Designing a nanobody against a Streptomycetaceae START domain protein

The target is a coenzyme Q-binding protein COQ10 START domain-containing protein from Streptomycetaceae.

Target sequence: MVMESIDVDVPLHSVYNQWTQFEDFPSFMDGVEAVHQTDDRHAQWTTKVAGARREFCTEIVDQLPDERISWRTVGGDVRQMGIVTFQRLDDARTRVSLAMDFEPHSIAEKAGDLLGVLDRQVTGDLKRFKGFIEQRGLESGGWRGRLAPDGGPAAPAGGGPAGLGDAPVRERPESRMTGEGAPPPPADRDDPRHG

Starting nanobody, numbered sequentially along the chain: QVQLQESGGGLVQPGGSLRLSCAASGDISGILEIGWYRQAPGHQRELVAVKYSGGDTSYTESVKGRFTISRDNARKMVYLQMNSLKPEDTAVYYCNADKIYRRSGYLYAEDYWGQGTQVTVSS

The predicted pose of the binder on its target:
């Protein structure tokens, strides 16, 4: 398992919200060509890393606003899992931690250099994310829904007792287009995550 | 499972020093971060110092330059050296660890907390 952390000079709410904008990742992540969200839990990815183009799907297993997002690959060429966690340092700073690993039964897991490659990828992804959100100052959008590990439907973000609260809120990607230089998401469709 | 046990709290005069210890036991693999929080009566629990798995540290501004977090992996210990103590440092100090673990093909996060140790800086 590879675990890396980085401090981001942006408030927690905005850092988390930006991370939920997976379709923006191709605009700053190295090796990510396209991301297409198909529902609240699933996305299709196209990557090109070290000359190898890969296609795979991800499933989010656990998502809690301002706290964490956990996922795995569920089809295609790549067999890995990840979790990102968020911690408020103060009103203007957030600690982002990214952990990634392979499924235990994967043959590729035994390759000795594979953890070194994954570690460099995790470190690079964190640095590129930091640069992207700090240069913008505000997130391009946000999704505030909750996804429980039981595979159930999205629950409202507002946290009354045991999941009571507001409906998930989708922010439009274009809210930050003027004067900021951030590219639009590669997908032209509305984000399906709010249901 | 991770269990955390704090020690080293007590009563100290302003300007004094204390060293808090946190003993970690159980399966400590996958610790993402370990550190110290404090809670004074009528206040929310706040971060004091944390050490991340990559070696970086973070401190709340009011203790910077006075407190030092360190970790002894061989002894499964985390320490908080507190120097130049002030009355406003009076609180219950908690050891905390965030752990990442693998279960059913996914990664999960879980928090662990100690019972707390009282630090009192008398005027």

All structures and effects on binding described here come from computer prediction, and none from laboratory measurement.

Step 1. Problem: In the binder's CDR3, R102 forms a salt bridge with target D101 and touches M81, while Y106 hydrogen-bonds to target E59 and R72 and rests on V61 and W71. What follows from R102->W with Y106->R? Solution: The variant ranks far worse, so the starting design remains the running best. No reliable binding pose emerges. Removing the salt bridge and putting a positive charge near target R72 are both plausible causes, but this step cannot separate them.

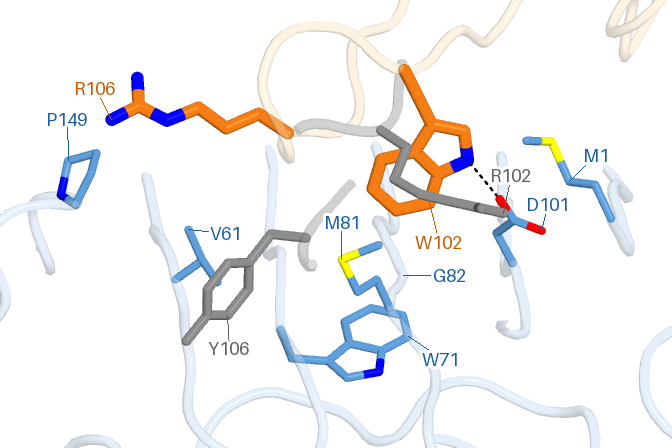
R102->W and Y106->R near target V61, W71, M81 and D101, with old side chains gray, new ones orange and target residues blue. Here and below, any dashes link polar atoms that lie close in one sampled model; the description keeps to bonds found in a majority of the models.

Step 2. Problem: Binder Y52, in CDR2, hydrogen-bonds to target Q87 and lies against R95. How does Y52->M fare alongside Y106->S, which replaces the ring on target V61? Solution: The calculation strongly disfavors the pair and cannot place the binder with confidence. Methionine lacks tyrosine's hydroxyl and serine lacks its bulk, so either site may be responsible.

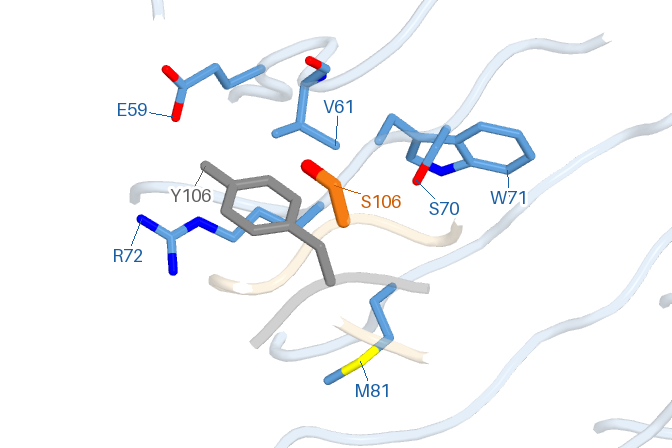
Y106->S with target E59, V61, W71 and R72.

Step 3. Problem: Binder E33, in CDR1, only grazes target Q87. What if E33->V accompanies Y106->I, which removes the hydroxyl near target E59 and R72? Solution: Predicted affinity holds level, and neither substitution is kept. V33 brushes target R95, I106 retains only the contact with V61, and binder R102 gains a salt bridge to target E103. The tyrosine's hydrogen bonds appear dispensable here, perhaps because a nonpolar side chain still covers V61.

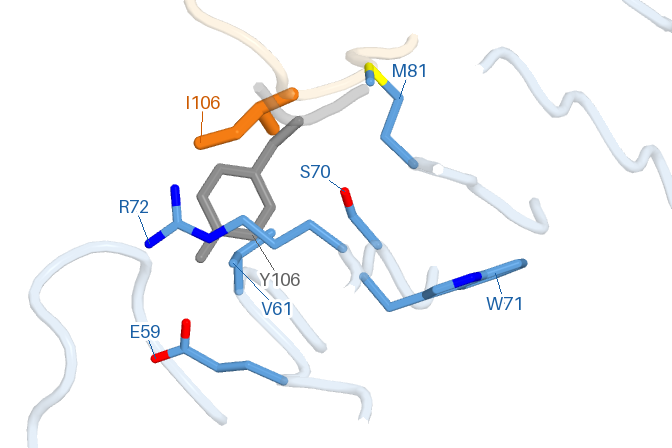
Y106->I with target E59, V61, W71 and R72.

Step 4. Problem: Binder Y108, in CDR3, rests on target P149. What comes of Y108->P together with Y52->S, which shrinks the residue touching target Q87 and R95? Solution: This design ranks far below the running best and has no dependable pose. Two aromatic rings disappear at once, and proline may also distort the loop, so the cause stays unresolved.

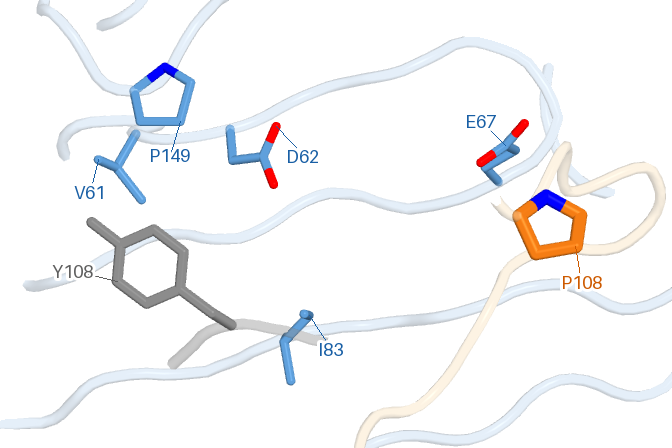
Y108->P with target V61, I83 and P149.

Step 5. Problem: What does Y52->H do alone, exchanging the binder's tyrosine at target Q87 and R95 for a smaller ring? Solution: Predicted affinity rises, and this becomes the running best. The binder shifts, with H52 both touching and hydrogen-bonding to target S5 and R95. Binder S58 gains a hydrogen bond to target R95, and the S104 backbone gains one to R72. A compact ring that can donate and accept hydrogen bonds probably suits this polar stretch of sheet.

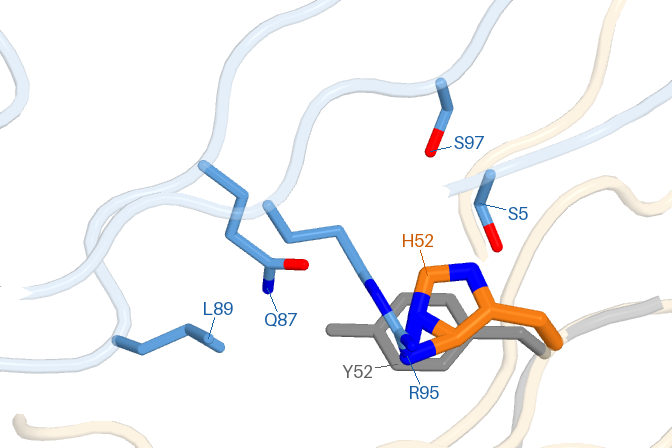
Y52->H with target S5, Q87, R95 and S97.

Step 6. Problem: Binder G30, in CDR1, scarcely reaches target M3, and S104, in CDR3, hydrogen-bonds to target R72 through its backbone. How do G30->N and S104->G compare? Solution: The calculation favors them, and both carry forward. N30 settles against target M3, while G104 keeps the backbone bond, which needs no side chain. Binder D56 loses its salt bridge to target R95, and I100 loses contact with I83. Better coverage of M3 or a more flexible loop could explain the gain.

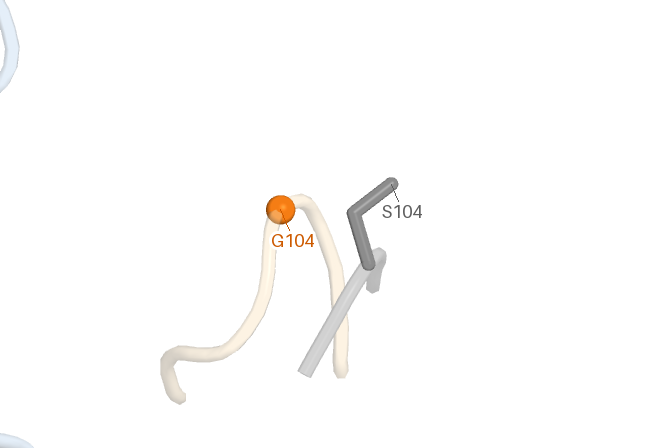
Close-up of the binder's S104->G substitution.

Step 7. Problem: Binder I100, in CDR3, lies against target M1, M3 and A99. What is the effect of I100->T? Solution: The design ranks worse and is set aside. Of those three partners, T100 reaches only M1, although binder H52 and Y106 gain hydrogen bonds elsewhere. Threonine is branched like isoleucine but smaller and polar, so it likely covers this hydrophobic patch less well.

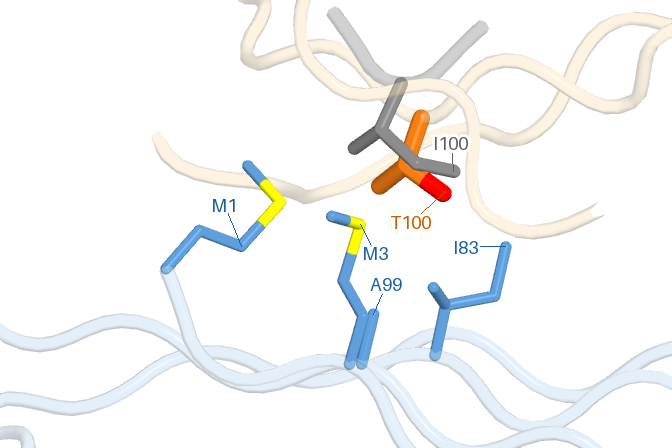
I100->T with target M1, M3, I83 and A99.

Step 8. Problem: Binder T57, in CDR2, makes glancing contact with target D7 and R95, as does D98, in CDR3, with target T85. Where do T57->A and D98->I lead? Solution: The pair ranks better and joins the running best. A57 has no lasting target contact, while I98 lies against Q87. Binder E33 now hydrogen-bonds to target S5 and touches S97, and binder T60 hydrogen-bonds to D90. Replacing a charge that is costly to bury with a nonpolar group may help, though neither substitution is tested alone.

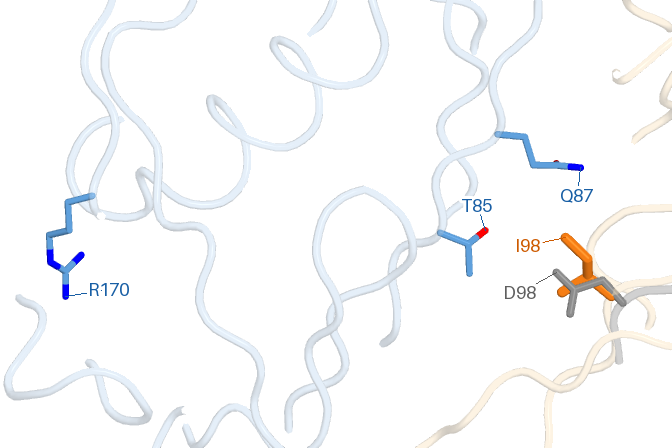
D98->I with target T85, Q87 and R170.

Step 9. Problem: Binder L32, in CDR1, sits on target M3 and S97. Does L32->I, which only moves the branch point, make a difference? Solution: The ranking is essentially unchanged, and L32 stays. I32 touches the same two residues, suggesting that either shape fits. Contacts from binder N30 to target M3 and from binder T60 and E61 to target D90 drop out at no evident cost.

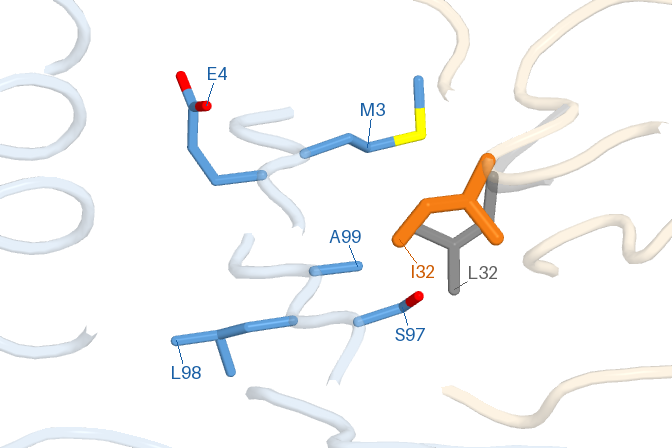
L32->I with target M3, S97 and A99.

Step 10. Problem: Binder N96, at the base of CDR3, hardly meets target Q87. What does N96->L bring? Solution: The calculation is indifferent, so the running best stands. L96 remains just as marginal, which probably explains why its chemistry matters little. The pose shifts, and binder D56, S58 and I98 lose contacts with target R95, L89 and Q87, respectively.

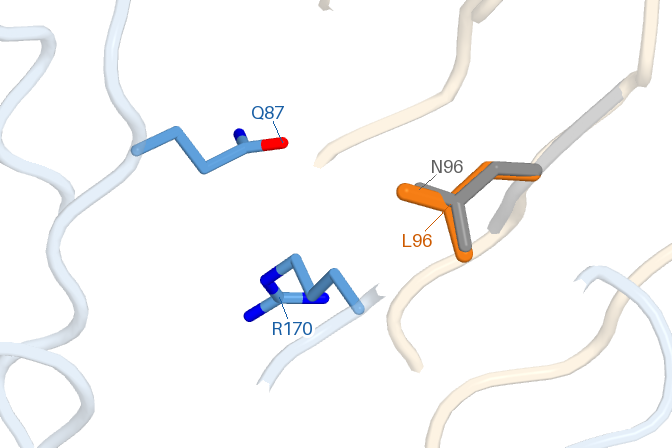
N96->L with target Q87 and R170.

Step 11. Problem: Binder L107, in CDR3, nestles among target M1, M81, G82, I83, A99 and M100, with a backbone hydrogen bond to S70. How is L107->F received? Solution: Predicted affinity stays about the same, and leucine is retained. F107 keeps the backbone bond and most neighbors, trading target A99 for D101. Binder I100 loses target M1 and M3, and N30 loses M3, so the site seems to accept the ring at some expense to nearby packing.

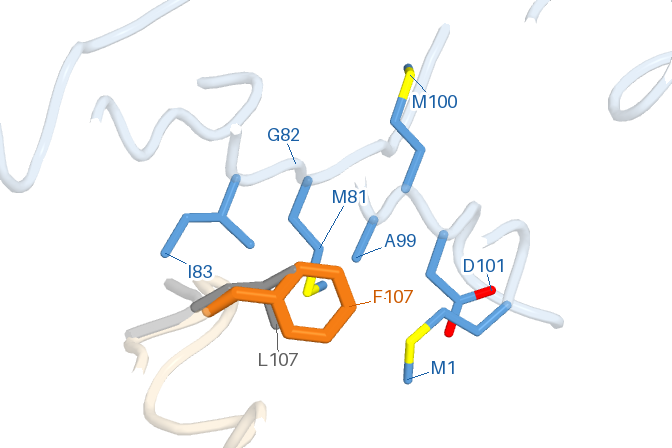
L107->F with target M1, M81, I83, A99 and D101.

Step 12. Problem: Binder Y59, in CDR2, hydrogen-bonds to target R93 through its backbone. What happens when Y59->R is combined with L32->V at target M3 and S97? Solution: Predicted affinity falls, and both are dropped. R59 preserves the backbone bond, but V32 touches only M3. The pose moves, and binder N30 and E33 lose contacts too. Valine may be too short to span both residues, or the added positive charge may sit poorly near target R93.

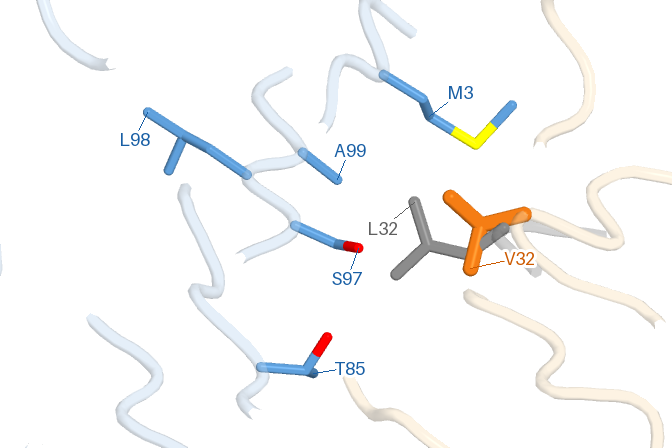
L32->V with target M3, S97 and A99.

Step 13. Problem: Binder S58, in CDR2, hydrogen-bonds to target D7 and R95 and touches L89, while R102 pairs with target D101. How do S58->N and R102->L perform? Solution: They are disfavored, leaving the running best in place. N58 keeps only the L89 contact, and L102 rests on target M81 with no salt bridge. In the shifted pose, binder E33 also loses hydrogen bonds to target S5 and S97. The missing polar links are a likely cause, though each substitution's share is unknown.

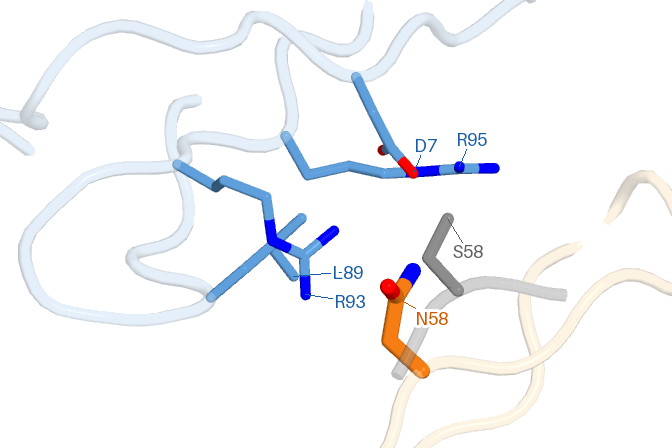
S58->N with target D7, L89, R93 and R95.

Step 14. Problem: Binder L32 covers target M3 and S97, and L107 occupies the site around target M81 and I83. What results from L32->D with L107->A? Solution: The variant ranks far worse, with no credible pose. Aspartate brings a charge to a methionine surface, and alanine would leave a hydrophobic site largely empty. Either could undo the interface.

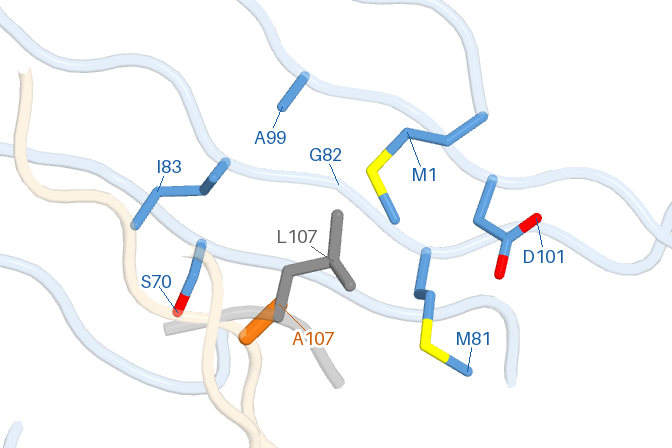
L107->A with target M1, M81, I83 and A99.

Step 15. Problem: Binder I100 now touches target M1, M3, I83 and A99, while A109, also in CDR3, skims target I83 and T85. What about enlarging both, with I100->F and A109->M? Solution: Predicted affinity falls sharply, so neither is adopted. F100 has the same four partners and M109 lies on T85, so their own contacts do not explain the drop. The binder shifts and its N30 and E33 lose contacts with target M3, S5 and S97, hinting that the extra bulk displaces CDR1.

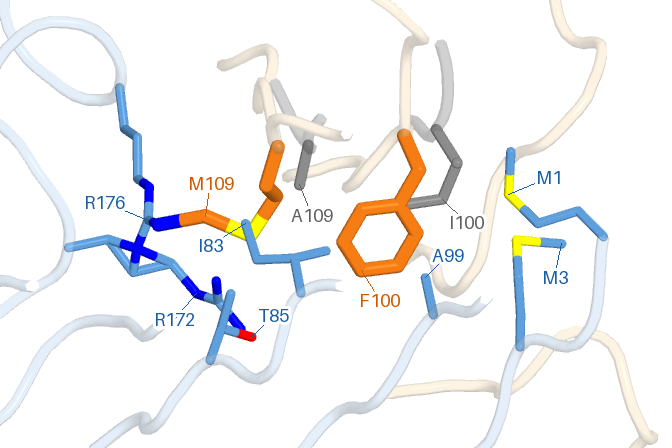
I100->F and A109->M with target M1, M3, I83, T85 and A99.

Step 16. Problem: In the binder's CDR3, G105 is barely within reach of target R72 and M81, and Y108 now only brushes target I83. How do G105->P and Y108->F fare? Solution: The two designs rank about evenly, and the running best is kept. In a shifted pose, P105 meets target R72 and F108 meets P149. Binder G104 loses its hydrogen bond to target R72, and T60 and E61 lose theirs to D90, so gains and losses may cancel.

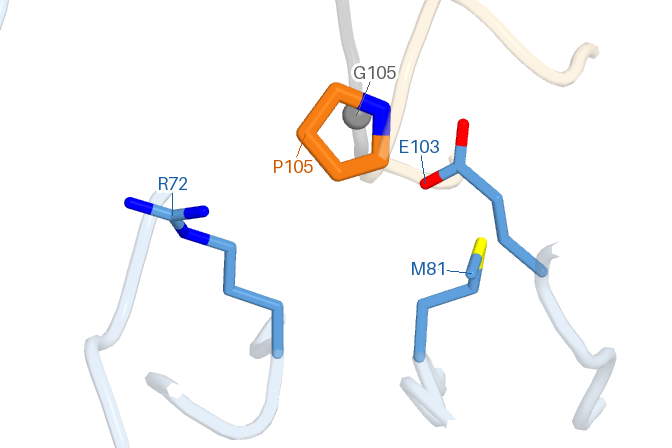
G105->P with target R72, M81 and E103.

The best design overall comes from step 8 and carries G30->N, Y52->H, T57->A, D98->I and S104->G. It ranks far better than the start, with a confidently predicted interface.

Final nanobody: QVQLQESGGGLVQPGGSLRLSCAASGDISNILEIGWYRQAPGHQRELVAVKHSGGDASYTESVKGRFTISRDNARKMVYLQMNSLKPEDTAVYYCNAIKIYRRGGYLYAEDYWGQGTQVTVSS

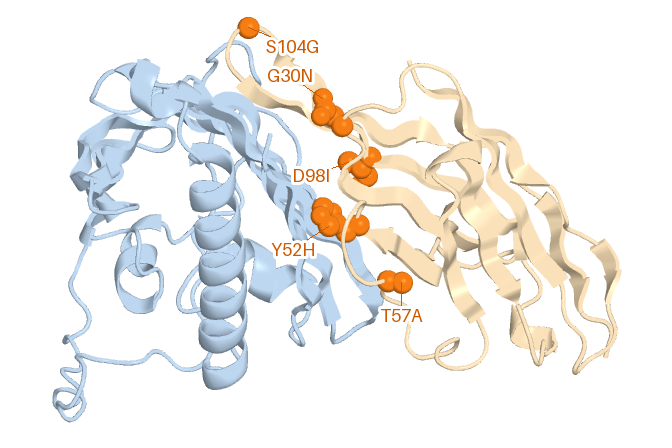
The final complex, with the target pale blue, the binder pale orange and the side chains that differ from the start as orange spheres.

What does this target want from a binder? The predictions favor medium-sized hydrophobic side chains over target M1, M3, M81, I83 and A99: leucine or isoleucine at binder 32, isoleucine at 100, and leucine or phenylalanine at 107. Binder 106 tolerates tyrosine or isoleucine against target V61, and the best design also places I98 on target Q87 and N30 on M3.

Around target S5, D7, R95 and S97, the predictions favor hydrogen-bonding partners. Histidine at binder 52 is the only improvement traced to a single substitution, and it works alongside E33 and S58. Binder R102 supplies a salt bridge to target D101, while framework Y37 and T60 hydrogen-bond to target Q87 and D90.

The clearest thing to avoid is a smaller, polar residue at binder 100. With less certainty, since these substitutions come in pairs, the calculation also disfavors shortening or charging 32, shrinking 107, enlarging 100 and 109 together, removing the ring at 52, putting serine or arginine at 106, and giving up the polar contacts of 58 and 102.